Mutating a minibinder against a HicB family protein

The target is a HicB family protein from Nitrobacteraceae.

Target sequence: MPVYLAVIRKHDDGSYRVSFPDLPGLATSGDTLDEAIDEAVETLEDVAENWVNADGSTTLPKPRTIDELSADPAFVDAADGATIAEIDYEPAG

Starting binder: RRASGVYFEGFDADKKPEIEQMAANLFRAGLLTPEELLRSMEESHREQYGEPASEEEREEFREAIEVALKRIQ

Co-folded model of the target and the binder:
């Protein structure tokens, strides 16, 4: 069961912004924390369902555990003062 | 297309292949159009650095989008 860790911050505009250390570029948002998490789950399901790598394979990027991410200075920096959540999604295929 | 909640954050030259891969899959899933993705990269740059992306940086954004578009054909 793939589990991606997400970094959640409240933005100056009052929205909650979600980013994914192991899915560079992907971000979601919502007006509340719950909505932002719901959007993240739904988006991951859509992305995973359609995921194709440059070589034609469909293997998703490897999710790192919290222990592995904690060794990455970029993650530690991004997570400082943020909420960390596990985004559990149901892969379609 | 989704109305809200999905956008593209950042552009990291050290992760260019991953960025191109993510862009392609956002297009494939119908979550962002190329125009929305470019705008999102520009807004993310402004938020991160406090100023608009340079023309050189904007060209890098457009190149990544072009690579991503060609992958889904």
């Amino acid at each position: 069961m793939p589990v991606y860790l997400a970094v959640i911050r409240k933005h100056d505009d009052g929205s909650y912004r979600v980013s994914f250390p192991d899915l560079p570029g992907l971000a979601t948002s919502g007006d509340t924390l719950d909505e932002a998490i719901d959007e993240a789950v739904e988006t991951l399901e859509d992305v995973a369902e359609n995921w194709v790598n440059a070589d034609g394979s469909t293997t998703l990027p490897k999710p790192r555990t919290i222990d592995e991410l904690s060794a990455d200075p970029a993650f530690v920096d991004a997570a400082d003062g943020a909420t960390i959540a596990e985004i559990d999604y149901e892969p379609a295929g | 297309r989704r109305a809200s909640g999905v956008y593209f954050e950042g552009f990291d030259a050290d992760k260019k292949p991953e960025i191109e891969q993510m862009a392609a899959n956002l297009f494939r899933a119908g979550l962002l159009t190329p125009e929305e993705l470019l705008r999102s990269m520009e807004e993310s740059h402004r938020e991160q650095y406090g100023e608009p992306a340079s023309e050189e940086e904007r060209e890098e954004f457009r190149e990544a989008i072009e690579v991503a578009l060609k992958r889904i054909q």

Every structure here is a computed model of the two proteins together, and every binding outcome is a prediction from those models, not a measurement.

The first trial, Tyr7Phe + Glu9Ser + Glu47Asp, leaves predicted binding about the same. On the binder's strand, Phe7 lies against the target's Arg17, Ala27 and Thr28 as tyrosine did, and also reaches Ser29. Ser9 keeps the backbone hydrogen bond to target Gly25, while the shorter Asp47 trades a salt bridge with target Arg17 for a hydrogen bond to His11. The starting binder remains the template, the best design so far, on which the next mutations are made.

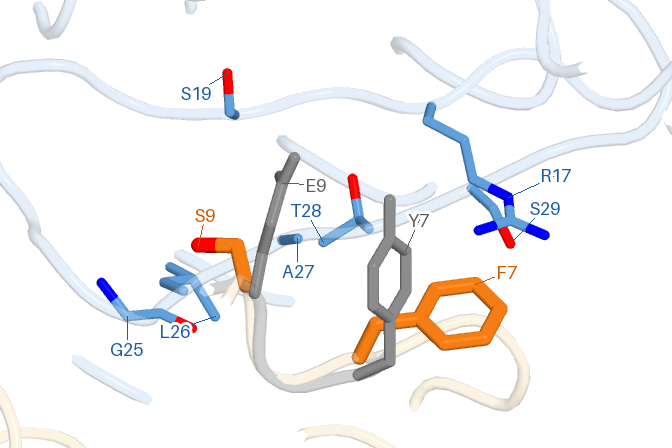
Tyr7Phe and Glu9Ser beside target Arg17, Gly25 and Ala27 to Ser29, with old side chains in gray, new ones in orange and target residues in blue. Throughout, dashed lines are the polar contacts of just the one model drawn; the text counts only contacts that most of the models share.

Ser4Asn + Glu18Lys + Ile19Asn is predicted to weaken binding. Glu18 and Ile19, on the binder's first helix, both rested against Pro24 in a target loop. Asn19 still touches that proline and hydrogen bonds to its backbone, but Lys18 loses contact, as does the binder's Lys15. Position 4 only grazes the target in either form. Poorer coverage of the proline ring may be the cost.

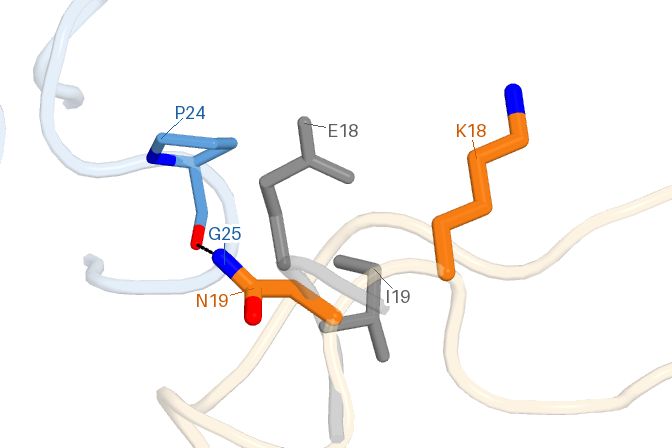
Ile19Asn and Glu18Lys near the target's Pro24 and Gly25.

Ala3Ser + Glu9Asp + Met22Leu comes out ahead in the prediction and becomes the template. Met22, on the first helix, spread across target Leu23, Gly25, Leu26 and Trp51, whereas leucine touches just Gly25 and Leu26. Asp9 preserves the backbone bond to target Gly25, position 3 stays off the interface, and binder Glu47 gains a hydrogen bond to target His11. The less flexible leucine may fit more neatly, though no single mutation can take the credit.

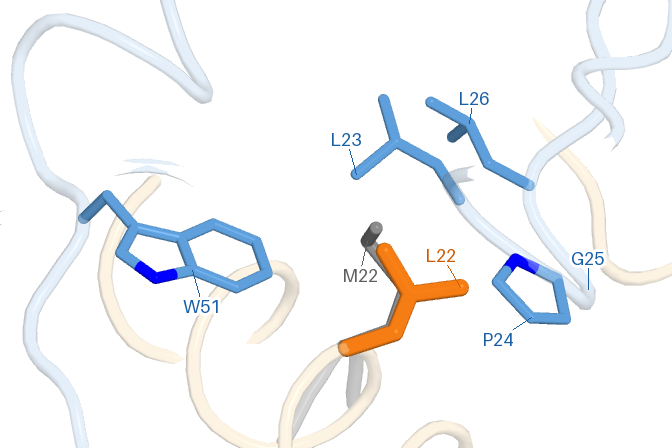
Met22Leu with target Leu23 to Leu26 and Trp51.

Leu22Trp, on its own, is predicted to diminish binding sharply. Tryptophan reaches target Leu23, Pro24, Leu26 and Trp51 and hydrogen bonds to the Pro24 backbone. However, it gives up leucine's contact with target Gly25, and binder Lys15 comes away from Pro24. The large ring probably crowds this loop, so touching more of the target need not mean fitting it better.

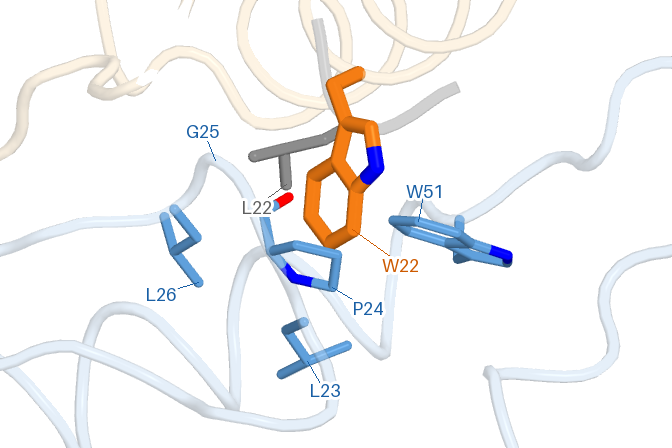
Leu22Trp among the target's Leu23, Pro24, Gly25, Leu26 and Trp51.

With Asp9His + Asn25Glu + Glu47Arg, the design is far less likely to bind, by the model. No reliable arrangement of the complex emerges, leaving only the old contacts as clues. Asp9 paired with target Gly25, Asn25 lay against target Trp51 and bonded to the Val52 backbone, and Glu47 bonded to target His11. Glutamate lacks asparagine's hydrogen bond donor, and Arg47 could be repelled by target Arg17, but either explanation is conjecture.

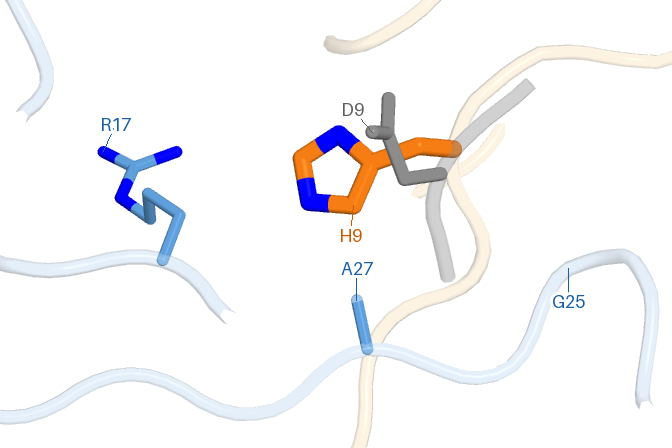
Asp9His laid onto the earlier design's pose, near target Arg17, Gly25 and Ala27.

For Tyr7His + Asp9Leu + Ala29Asn, the predicted effect is strongly negative. The backbone bonds from positions 7 and 9 survive, but His7 touches only target Ala27, where tyrosine also covered Arg17, Thr28 and Ser29. On the first helix, Asn29 replaces alanine's close fit against target Asp46 and Asn50 with a hydrogen bond to the Asp46 backbone. Lost packing at either site could be responsible.

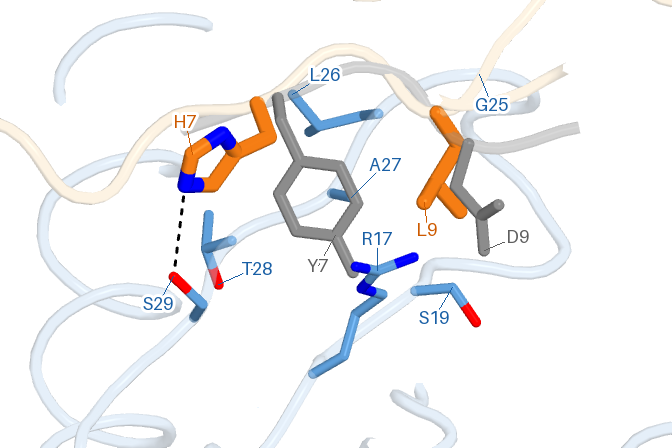
Tyr7His and Asp9Leu alongside target Arg17 and Gly25 to Ser29.

Gln21Leu comes out level in the prediction, so the template keeps glutamine. Both side chains reach from the first helix to target Trp51 and Asn53, which suggests that covering this surface matters more than having a polar tip.

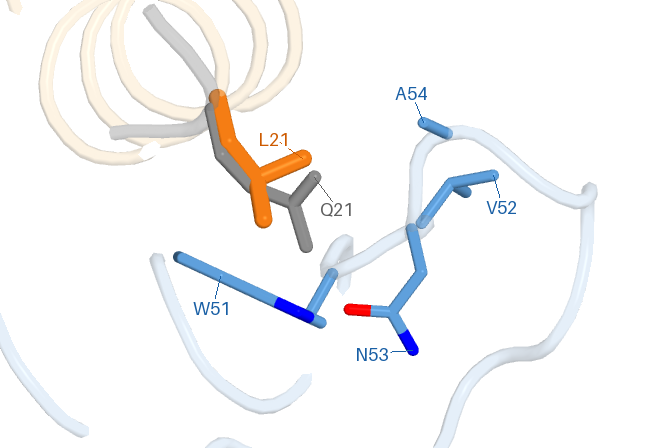
Gln21Leu next to target Trp51, Val52, Asn53 and Ala54.

Asn25Leu + Arg28Thr + Leu31Arg is predicted to diminish binding. Leu25 spreads over target Asp46, Val47, Asn50 and Trp51 but cannot make asparagine's hydrogen bond to the Val52 backbone. Thr28 loses arginine's contacts with target Asn50 and Val52. In the binder's following loop, Arg31 forms salt bridges with Glu39, Glu42 and Asp46 on the target helix, where leucine simply leaned on Asp46. Those charge pairs apparently cannot offset the losses, which include binder Val6 leaving target Thr43.

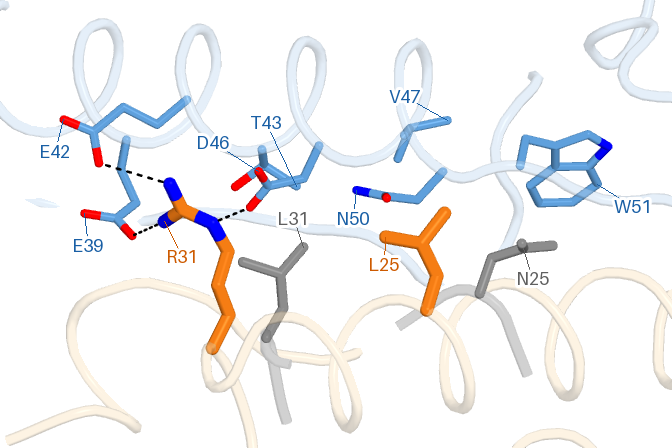
Leu31Arg and Asn25Leu facing target Glu39, Glu42, Asp46, Asn50 and Trp51.

Ala64Val is predicted to boost binding and is carried forward. Position 64, on the third helix, has no lasting contact with the target before or after, and the only interface gain is binder Glu47 settling against target His11. The contacts say little here, but the larger hydrophobic side chain may steady the binder's own fold.

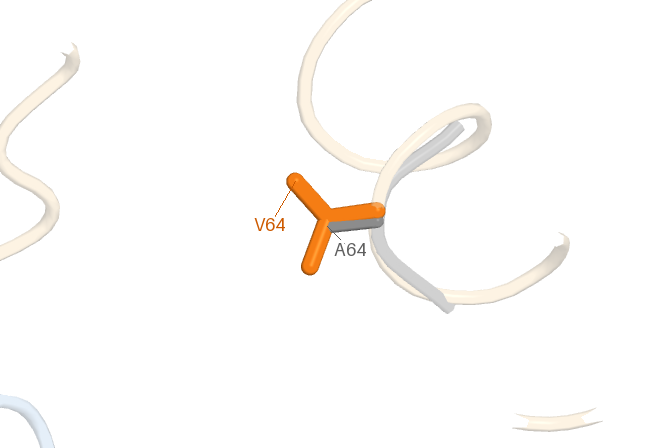
Ala64Val, with no target residue close enough to be drawn.

Ser3Ala + Tyr7Asp + Asp9Glu comes out behind in the prediction. Asp7 and Glu9 both form salt bridges with target Arg17, and Asp7 hydrogen bonds to Ser29, while position 3 remains out of contact. But the ring that lay across the target's strands is gone, and binder Glu47 loses its hold on target His11. Charge pairing seems a poor substitute for that aromatic surface.

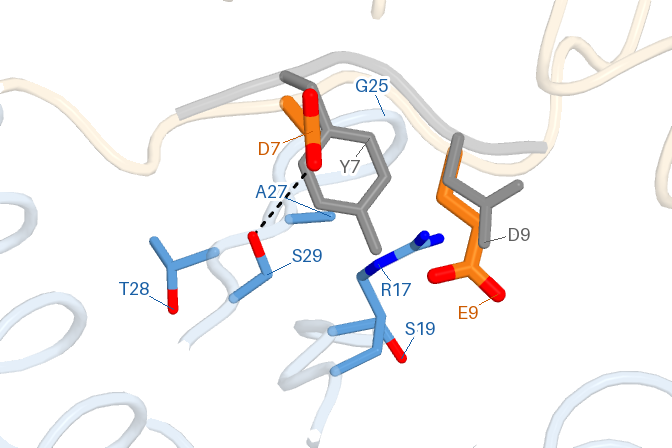
Tyr7Asp and Asp9Glu near target Arg17, Gly25, Ala27 and Ser29.

The predicted effect of Ser3Pro + Tyr7Phe + Asp9Glu is neutral, and the template stands. Phe7 keeps tyrosine's contacts and adds target Ser29, Glu9 finds a salt bridge with the target's Arg9, and Pro3 just brushes target Glu39. Since Asp9Glu appears here without a net penalty, the missing ring becomes the likelier cause of the previous result.

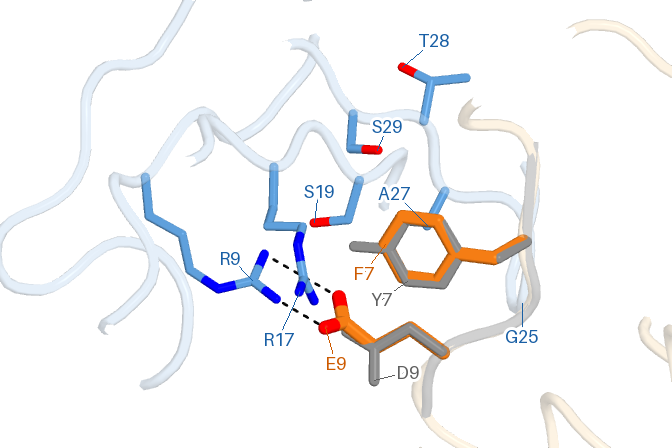
Tyr7Phe and Asp9Glu with target Arg9, Arg17, Gly25 and Ala27 to Ser29.

Val6Asp + Phe8Leu + Leu22Phe is predicted to weaken binding greatly. In the template, Val6 meets target Thr43, Phe8 meets target Gly25, and Leu22 sits against target Gly25 and Leu26. The variant docks differently, with Leu8 on target Pro24 and Phe22 among target Leu23, Pro24, Trp51 and Pro61. A charge at a packing site, a lost ring and added bulk could each upset the fit.

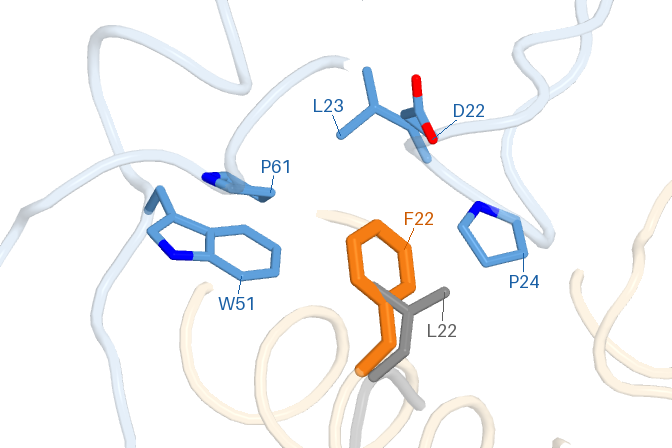
Leu22Phe, with the old binder laid onto the new pose, near target Leu23, Pro24, Trp51 and Pro61.

Asn25Arg alone makes the design much less likely to bind, by the model. The binder can no longer be placed with confidence, so arginine's contacts are unknown. Asparagine touched target Trp51 while hydrogen bonding to the Val52 backbone. A need for that short amide would also fit the earlier trials containing glutamate or leucine here.

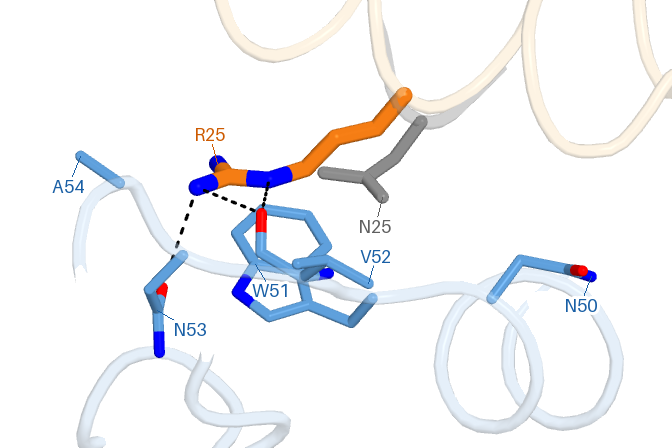
Asn25Arg beside target Asn50 to Ala54.

For Gln21Ala + Arg28Glu + Leu31Tyr, the predicted effect is negative. Ala21 still touches target Trp51 but falls short of Asn53, to which glutamine hydrogen bonded, and Glu28 loses target Asn50 and Val52. Tyr31 adds contact with target Thr43 and a hydrogen bond to Asp46. Once again, new contacts at position 31 seem unable to repay losses around the target's Trp51 loop.

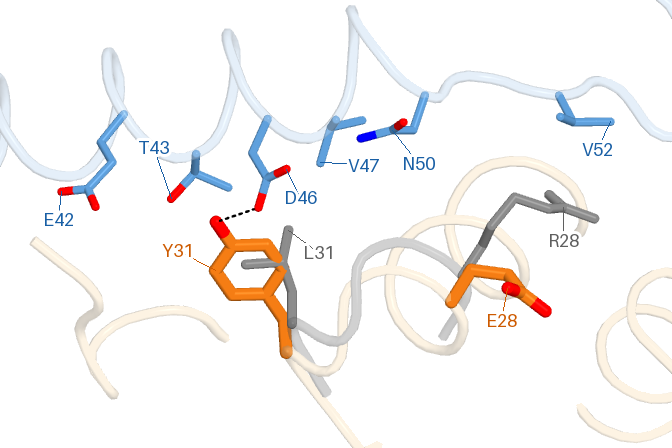
Leu31Tyr and Arg28Glu opposite target Thr43, Asp46, Asn50 and Val52.

Tyr7Phe + Lys15Leu + Glu60Leu is predicted to strengthen binding, making this the new template. Phe7 again extends the ring's reach to target Ser29, Leu15 takes over lysine's contact with target Pro24, and binder Gln21 gains a hydrogen bond to the backbone of target Val52. Position 60, on the third helix, stays off the interface. Earlier combinations with Tyr7Phe were neutral, hinting that the leucines contribute, perhaps by suiting the nonpolar proline or firming up the fold.

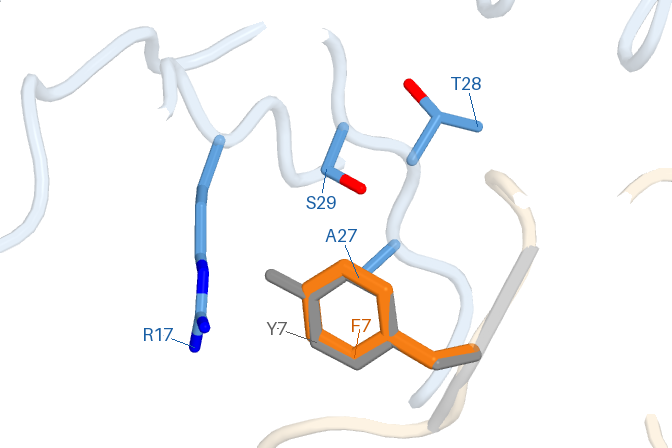
Tyr7Phe against target Arg17, Ala27, Thr28 and Ser29.

Ser3Ile + Phe8Gln + Ala29Thr comes out far behind in the prediction. Ile3 remains out of contact and Thr29 touches target Asn50 as alanine did, but Gln8 leaves target Gly25 and only skims Arg9. The binder shifts, breaking the backbone bond between its Gly5 and target Ser29 and pulling its Val6 off target Thr43. The Phe8 ring plausibly helps hold the strand in place.

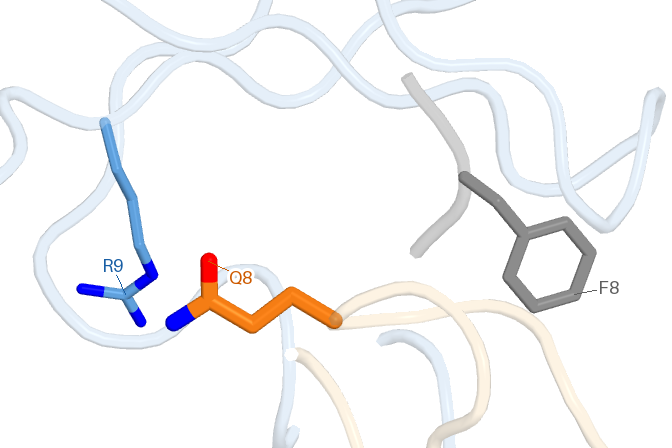
Phe8Gln near target Arg9, with the old binder laid onto the new pose.

Ser44Val is predicted to diminish binding severely. Neither residue at this second-helix position holds a contact with the target. Elsewhere, binder Arg71 leaves target Ala54, while binder Asp9 and Leu26 pick up target Ala27 and Leu26, respectively. These changes do not explain so large an effect, though a branched valine might disturb packing within the binder.

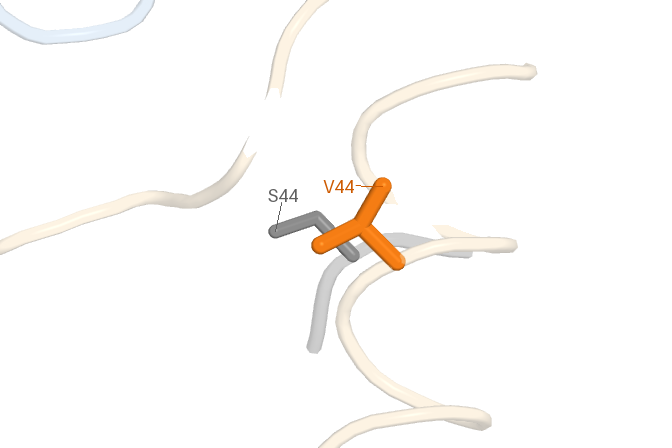
Ser44Val, with no target residue near enough to show.

With Phe8His + Leu26Lys + Glu47Asn, the predicted effect is heavily negative. The model finds no dependable way to dock this variant. The mutations make position 8 more polar beside target Gly25, put a charge on a first-helix site that grazed the target's Leu26, and remove the acid that engaged target His11 and Arg17. Any of these could contribute.

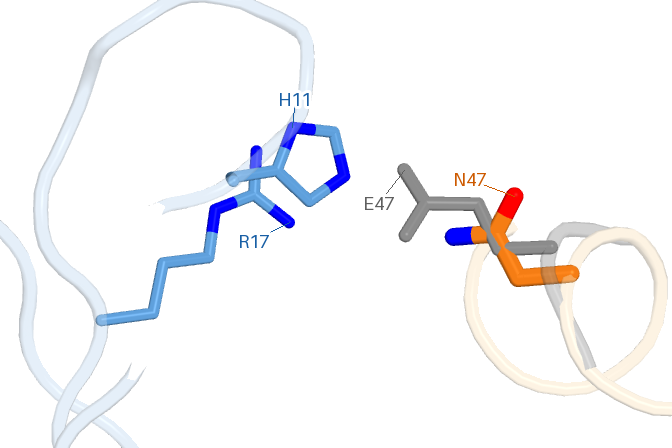
Glu47Asn laid onto the earlier design's pose, beside target His11 and Arg17.

The best design overall carries Ala3Ser + Tyr7Phe + Glu9Asp + Lys15Leu + Met22Leu + Glu60Leu + Ala64Val. It comes out far ahead of the start in the prediction, with a confidently modeled interface.

Final binder: RRSSGVFFDGFDADLKPEIEQLAANLFRAGLLTPEELLRSMEESHREQYGEPASEEERELFREVIEVALKRIQ

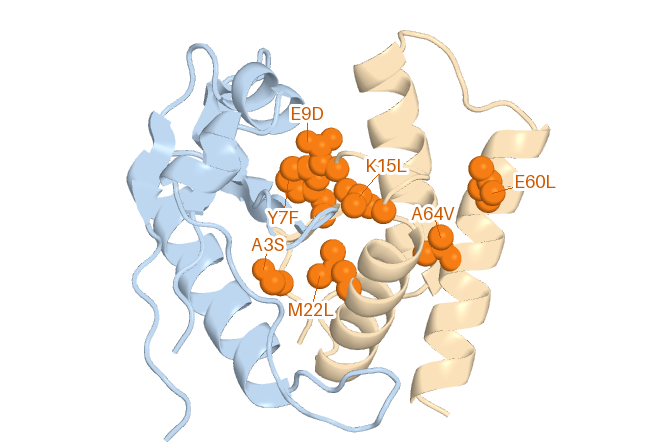
The whole final complex, with the target in pale blue, the binder in pale orange and side chains that differ from the start as orange spheres.

The predictions favor a binder whose positions 5, 7 and 9 form backbone hydrogen bonds with target Ser29, Ala27 and Gly25. Position 7 does best with phenylalanine or tyrosine, while position 9 appears more forgiving. Val6 and Phe8 look worth keeping, although they were only replaced alongside other mutations. An acidic residue at 47 suits the target's His11 and Arg17.

Against the target loop from Leu23 to Leu26, the favored design places leucines at binder positions 15 and 22, and aromatic bulk at 22 fares badly. Around target Trp51, the predictions favor Asn25 for its hydrogen bond to the target backbone, supported by glutamine or leucine at 21 and probably by the long Arg28 and small Ala29. Away from the interface, they prefer valine to alanine at 64 and serine to valine at 44. The recurring trade to avoid is giving up the ring at 7 or the contacts at 25 and 28, since new salt bridges and hydrogen bonds do not restore predicted binding in the variants that lose them.